# Mutating a nanobody against a peptidase S26 domain-containing protein

The target is a peptidase S26 domain-containing protein from Alphaproteobacteria.

Target sequence: MSDPVVIPLSAVASQTVLVPLSSQSIQLDIAQLATGLFMNITLNGTLVMAGVLCQDRTWIVRKSYFGLPGDLVFVDTMGTDDPDYSGLGKRYLLYYQEGQNV

Starting nanobody sequence, numbered sequentially along the chain: DVQLVESGGGLVQAGGSLRLSCAASGFTFKFLVMYWGRQAPGKGREWVSGINYNGGATYYADSVKGRFTISRDNAKNTLYLQMNNLKPEDTALYYCARQATITSYDYYWGQGTQVTVSS

This is the structural model for those sequences.
């Protein structure tokens, strides 16, 4: 596997992030709800995953059938808590790992 | 291979200062959270400080807050710990560390650098 890459996030309740990952155009919509932090993934203009609960050290995509040769994961740098919006980009980091799910 | 090499330890009088360095190689340093830990004689290893990948967040154990400052230079792949107002209880072998993988609770630890604070 190649080294993981950090996807920079802002500590806000709702954001859209546009990033190239593995030469793909990826849009992440990240929103804080009362029950947790949730993500939608749009790959090359097509919504491929919606309403994914973000959990600490829990891979988000987990399957390669979307054509993304990797996966996304949140990591709590201080413990084992699931991410919340106030710690995004600082305590809670989003990583992309090329080669995960292949 | 992952290597973490600490330096800057030594003997210092109480109230003194030291600056530790950790030279990192074998991985993409600028994307990883880095940590300092220490182990006093006859005790278990304890976490001292942490710093996120770009320096935007820092963490300190209560016993060192206000006295120690963690920093990093991603261009030089180097982690630092500035230690001020040292106390005899700060005497320990100091290690830098990273997680073995981004999702694991296992760590790569350096060999450590000895800090000895005389009263």
């Amino acid at each position: 596997m190649s080294d993981p890459v950090v996807i920079p996030l802002s500590a806000v309740a709702s954001q859209t992030v546009l990033v190239p990952l593995s030469s793909q155009s990826i849009q992440l919509d990240i929103a804080q709800l009362a029950t947790g932090l949730f993500m939608n993934i749009t790959l090359n203009g097509t919504l491929v995953m919606a309403g994914v609960l973000c959990q600490d050290r829990t891979w988000i995509v987990r399957k390669s059938y979307f054509g993304l040769p990797g996966d996304l994961v949140f990591v709590d740098t201080m413990g084992t808590d699931d991410p919340d919006y106030s710690g995004l980009g600082k305590r809670y980091l989003l990583y992309y790992q090329e080669g995960q799910n292949v | 291979d992952v290597q973490l090499v600490e330096s800057g330890g030594g003997l210092v009088q109480a109230g003194g200062s030291l600056r530790l360095s950790c030279a990192a190689s074998g991985f993409t340093f600028k994307f990883l959270v880095m940590y300092w830990g220490r182990q006093a004689p006859g005790k278990g290893r304890e976490w001292v400080s942490g710093i996120n990948y770009n320096g935007g967040a820092t963490y300190y154990a209560d016993s060192v807050k206000g006295r120690f400052t963690i920093s990093r230079d991603n261009a030089k792949n180097t982690l630092y710990l500035q230690m001020n107002n040292l106390k005899p209880e700060d005497t320990a072998l100091y290690y830098c560390a990273r997680q073995a993988t981004i999702t694991s609770y296992d760590y790569y630890w350096g060999q450590g650098t000895q800090v000895t604070v005389s009263s």

All structures and binding effects described here are computed predictions, not measurements.

## F31Y

Is the F31Y variant predicted to lose affinity for the target? No, its modelled affinity is preserved. In the binder's CDR1 loop, F31 rests against target V5 and V6 and makes a backbone hydrogen bond to target Y95. Tyrosine does the same, so its extra hydroxyl appears to add little. The starting design remains the template, meaning the best design so far, on which each new variant is built.

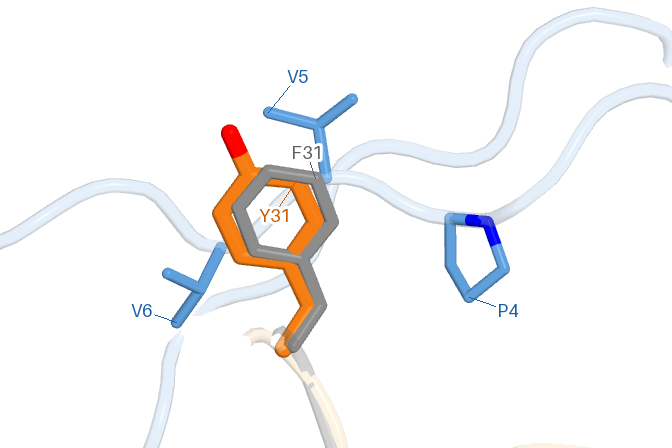
F31Y is shown beside target P4, V5 and V6, with the old side chain gray, the new one orange and the target's residues blue. Throughout, dashed lines are the polar contacts of just the one model drawn; a bond that most other predictions lack is treated as absent in the text.

## Y59E

Should Y59E be avoided? Yes, predicted binding drops. Y59, in the binder's CDR2, hydrogen-bonds to target T77 and lies against target M78. The glutamate variant cannot be placed reliably, so its contacts are unknown, but a shorter, charged side chain is plausibly a poor substitute for a ring beside methionine. The template keeps Y59.

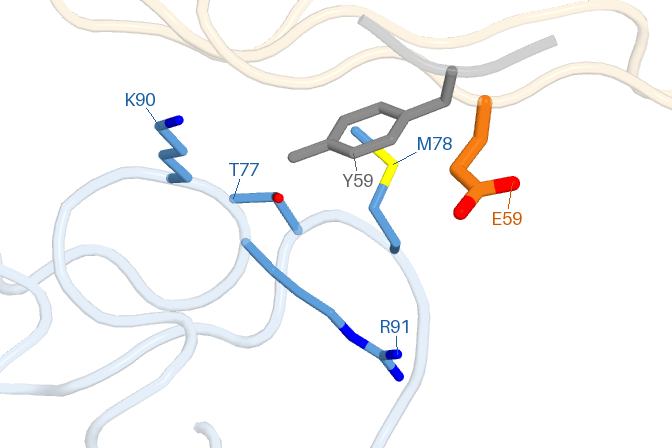
Y59E is shown with target T77, M78, K90 and R91.

## Y35L

Does Y35L undermine what the template already does well? Yes, it weakens the predicted binding. The binder's Y35, in CDR1, only grazes target T77, and the leucine variant yields no dependable pose. So light a contact hardly explains the loss, although leucine lacks both the reach and the hydroxyl of tyrosine. Y35 stays.

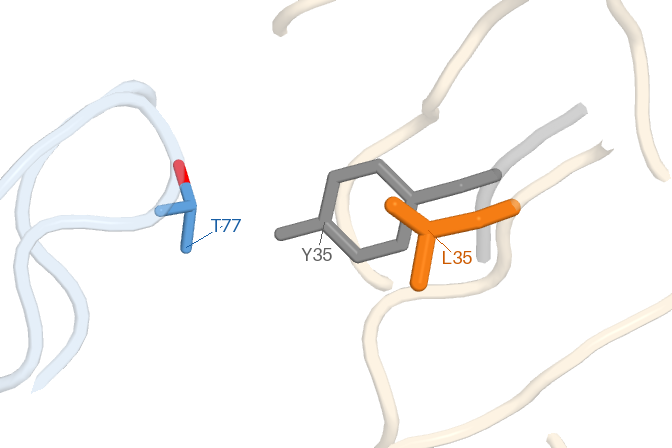
Y35L appears next to target T77.

## Y105W

Does the Y105W variant gain or lose predicted affinity compared with the template? Neither; computed affinity is conserved. The binder's Y105, in CDR3, sits against target R57 and T80, and tryptophan meets the same residues. Either flat ring seems to suit this surface, with no evident benefit from the larger one. The mutation is not carried forward.

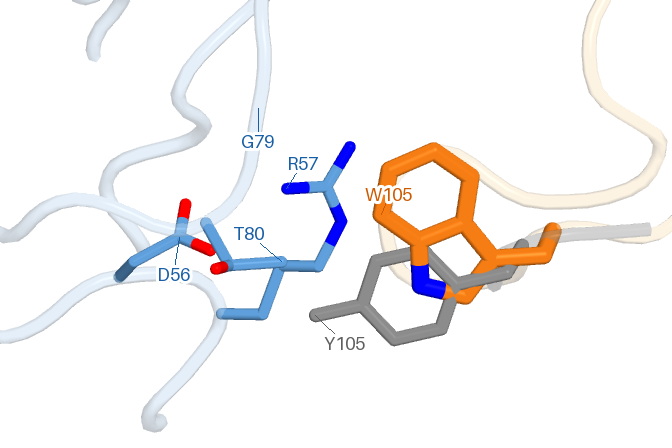
Y105W is drawn with target D56, R57, G79 and T80.

## N52Q

Would the N52Q variant be expected to bind more weakly than the template, or more strongly? More weakly, by the prediction. N52, in the binder's CDR2, makes only glancing contact with target G89 and K90. Glutamine carries the same amide one carbon farther out, which may fit poorly beside this target loop, but its placement is too uncertain to confirm that. The template retains asparagine.

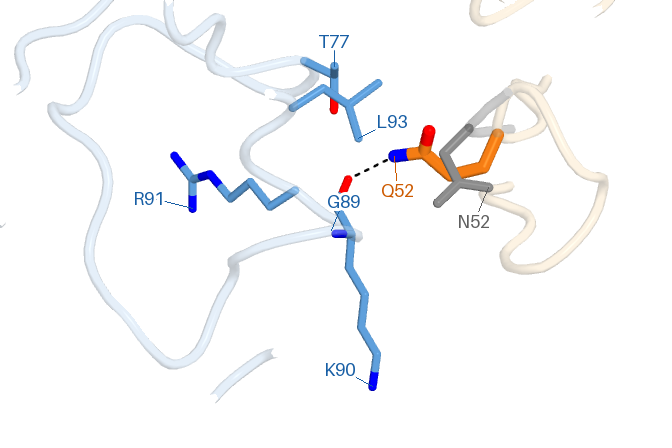
N52Q is shown among target T77, G89, K90, R91 and L93.

## L32H

Does the L32H variant lose modelled affinity? No, it is predicted to bind about as well as the template. The binder's L32, in CDR1, brushes target P4 and Y95, whereas histidine settles against P4. Rings often pair well with proline, yet this closer contact brings no clear advantage, and L32 remains in the template.

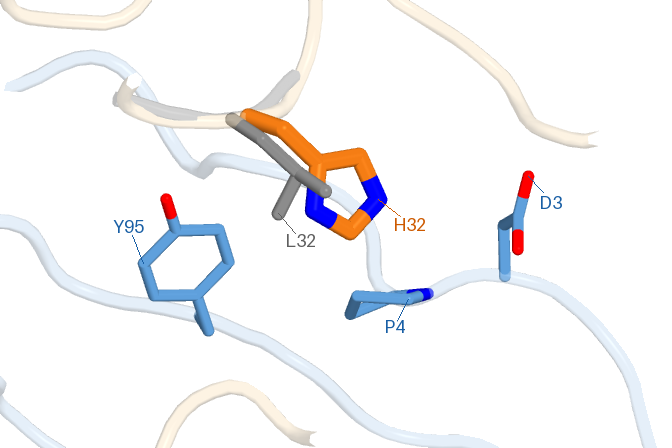
L32H appears with target D3, P4 and Y95.

## F31L

Is F31L a mutation to avoid? Yes, computed binding falls. The binder's phenylalanine covers target V5 and V6 while its backbone bonds to target Y95; with leucine, no trustworthy arrangement emerges. Since leucine is also nonpolar, hydrophobic character alone is apparently not enough at this CDR1 position. The template is unchanged.

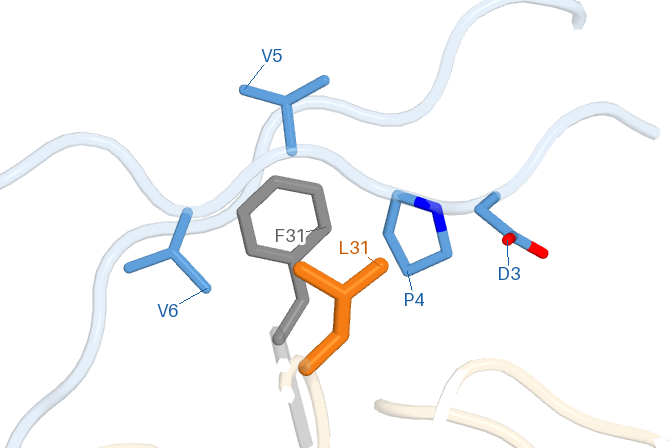
F31L is drawn beside target D3, P4, V5 and V6.

## V33P

Does V33P undercut the template's predicted hold on the target? No, it builds on it, with a large gain in modelled binding. Both valine and proline at this CDR1 position lie against target T77. The new contacts arise elsewhere: binder L32 now presses on target Y95, and binder W47 on target M78.

Proline's ring restricts the backbone, so it may hold the loop in a shape that seats the surrounding residues better. The V33P variant becomes the template.

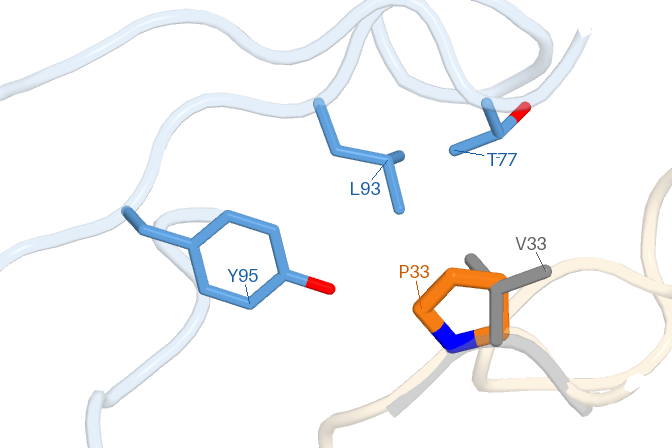
V33P is shown with target T77, L93 and Y95.

## T28W

Compared with the template, does T28W raise or lower computed affinity? It lowers the predicted affinity sharply. T28, in the binder's CDR1, nestles against target D3 and hydrogen-bonds to it through both backbone and side chain. The tryptophan variant has no well-defined pose. A small hydroxyl-bearing residue suits an aspartate, and a bulky indole probably cannot reproduce that close polar fit. T28 is kept.

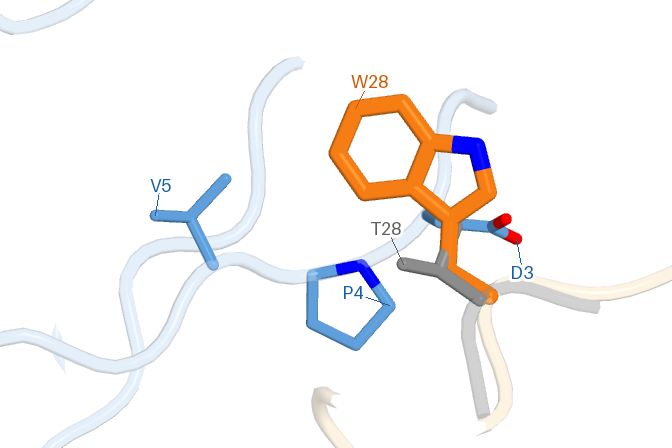
T28W appears beside target D3, P4 and V5.

## Y59F

Should we expect weaker or stronger binding from Y59F? Weaker, the prediction says. In the current template, binder Y59 leans on target M78 and hydrogen-bonds to the backbone of target R91. Phenylalanine keeps the M78 contact but has no hydroxyl for the bond, and binder W47 also loses its contact with M78. Together with Y59E, this suggests that the position needs both ring and hydroxyl, and tyrosine stays.

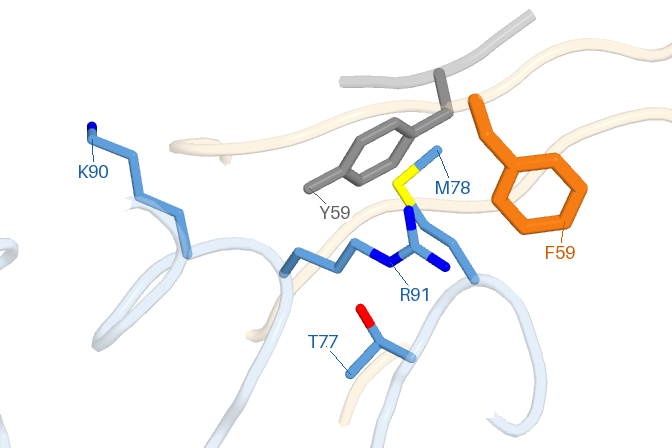
Y59F is drawn with target T77, M78, K90 and R91.

## F31Q

Is the F31Q variant expected to lose affinity? No, it gains predicted affinity. Like phenylalanine, glutamine at this CDR1 position touches target V5 and keeps the backbone hydrogen bond to target Y95. The difference is at target V6, where nonpolar packing gives way to a hydrogen bond with the backbone.

Even a hydrophobic stretch of target has polar backbone groups, and pairing an amide with one likely accounts for the gain. Q31 joins P33 in the template.

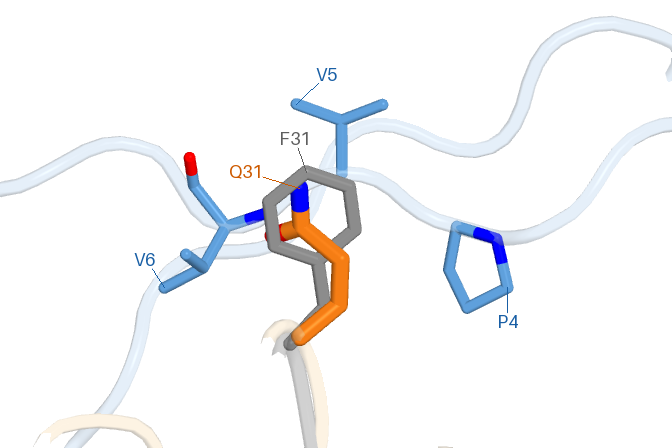
F31Q is shown next to target P4, V5 and V6.

## P33V

Should the reversal P33V be avoided? Yes, modelled binding declines. Valine still meets target T77 as proline does, but binder N52 loses a hydrogen bond that it makes in this template to the backbone of target G89. The difference again appears away from the mutated residue, consistent with proline shaping how the binder sits. P33 is retained.

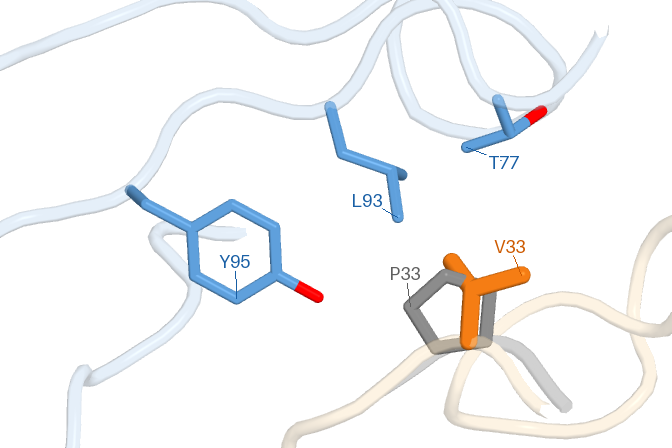
P33V appears with target T77, L93 and Y95.

## Y35G

Does Y35G undermine the template's predicted binding? Yes, and the computed loss is large. In this template, binder Y35 hydrogen-bonds to the backbone of target T77, while glycine makes no lasting contact with the target. Binder L32 also comes away from target Y95, and binder N52 loses its bond to target G89.

Binder Y59 gains packing and a hydrogen bond with T77, but these do not compensate. As leucine also fares poorly, Y35 probably provides both polar reach and support for its neighbours. It remains in place.

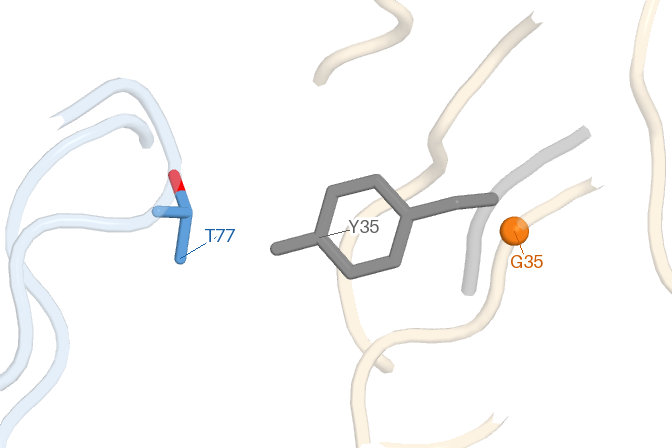
Y35G is drawn beside target T77.

## I102T

Does the I102T variant gain or lose affinity in the prediction? It loses a great deal of modelled affinity. I102, in the binder's CDR3, fits against a largely nonpolar patch formed by target P4, V73 and Y95. The threonine variant cannot be positioned with confidence, but a smaller, polar side chain would presumably cover that patch less well. The template keeps isoleucine.

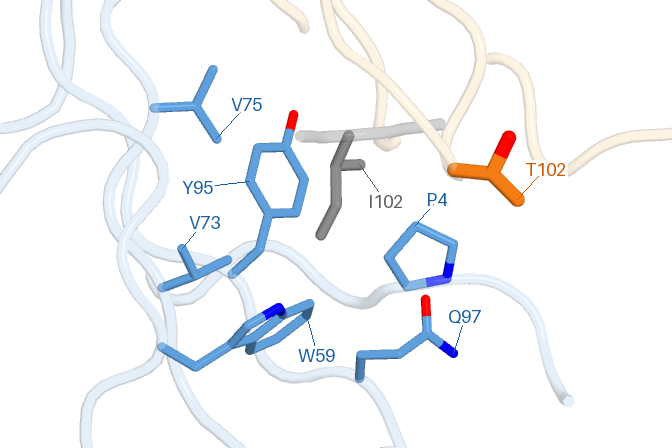
I102T, laid onto the template's pose, is shown with target P4, W59, V73, V75, Y95 and Q97.

## Q31L

Would Q31L make predicted binding weaker or stronger? Much weaker, by the computation. Leucine preserves the backbone bond to target Y95, but trades the target V5 contact and V6 hydrogen bond for contact with target D3, a charged partner ill suited to it.

Elsewhere, binder T28 loses its backbone bond to D3, and binder L32 and I102 part from target Y95 and V73, respectively. Glutamine may therefore help align CDR1 along the target, and it stays in the template.

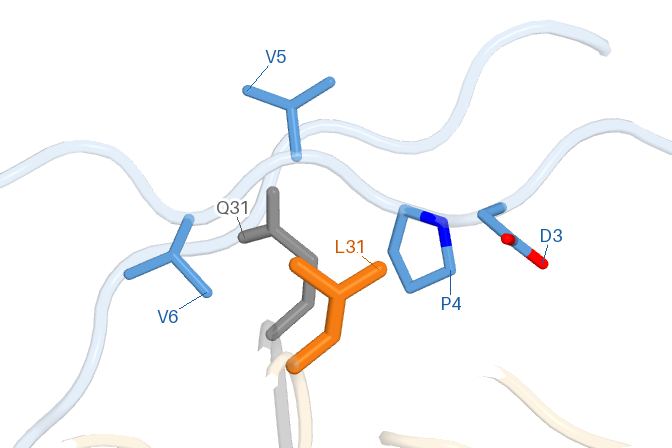
Q31L appears alongside target D3, P4, V5 and V6.

## F27Y

Does the F27Y variant give up any computed affinity? Yes, the predicted loss is large. At this CDR1 position, either ring only skims target D3. Binder Y59 gains a hydrogen bond to target T77, while binder N52 loses its bond to the backbone of target G89. These shifts do not explain so large an effect; the added hydroxyl might disturb the loop's own packing. F27 is kept.

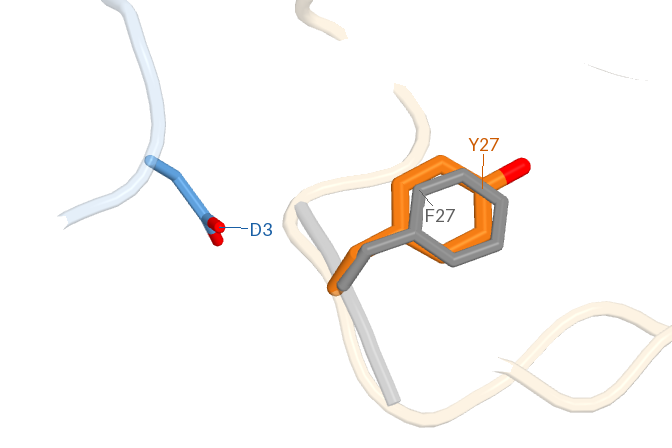
F27Y is shown near target D3.

## L32W

Should L32W be avoided? No, it boosts predicted binding. In the template, binder L32 rests on target Y95, whereas tryptophan lies against target P4. Binder N52 gains a hydrogen bond to the backbone of target K90, although binder I102 loses contact with target V73.

Histidine also reaches P4 without a gain, so the broader indole may be what matters, though the two mutations are made on different templates. W32 is carried forward.

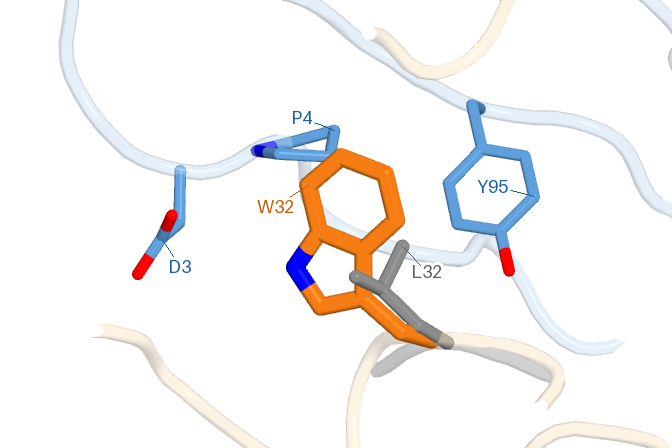
L32W is drawn with target D3, P4 and Y95.

## The design carrying F31Q, L32W and V33P

The best design of the series combines three adjacent CDR1 mutations: F31Q, L32W and V33P. It is predicted to bind far better than the starting nanobody, and its interface is modelled with confidence.

Final sequence: DVQLVESGGGLVQAGGSLRLSCAASGFTFKQWPMYWGRQAPGKGREWVSGINYNGGATYYADSVKGRFTISRDNAKNTLYLQMNNLKPEDTALYYCARQATITSYDYYWGQGTQVTVSS

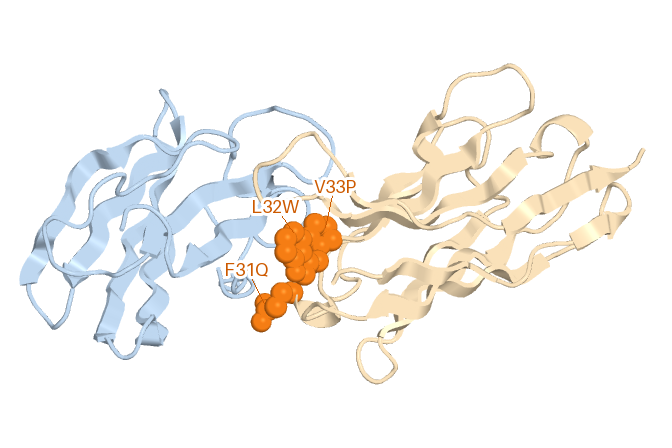
The whole final complex is shown with the target pale blue, the binder pale orange and the side chains that differ from the start as orange spheres.

## What this target wants from a binder

The predictions favor a CDR1 that follows the target's D3 to V6 segment with both hydrogen bonds and ring packing. That means a small polar T28 for target D3, an amide at Q31 for the backbone of target V6, and a broad ring at W32 for target P4. Next to these, the binder's rigid P33 rests on target T77, and its Y35 bonds to that residue's backbone.

In CDR2, they favor the short amide of N52 by the backbone of target K90, and both the ring and hydroxyl of Y59 by target T77, M78 and K90. In CDR3, they favor nonpolar I102 against target P4 and Y95, and accept tyrosine or tryptophan at 105 against target R57 and T80. Other contacts go untested by mutation: binder Y53 with target V6 and L93, binder A57 with target K90, and binder T103 with target R57, W59 and V73.

On the binder, the predictions argue against tryptophan at 28, leucine at 31, valine at 33, leucine or glycine at 35, glutamate at 59 and threonine at 102. They also counsel care with mutations that look conservative, since F27Y, N52Q and Y59F each weaken modelled binding.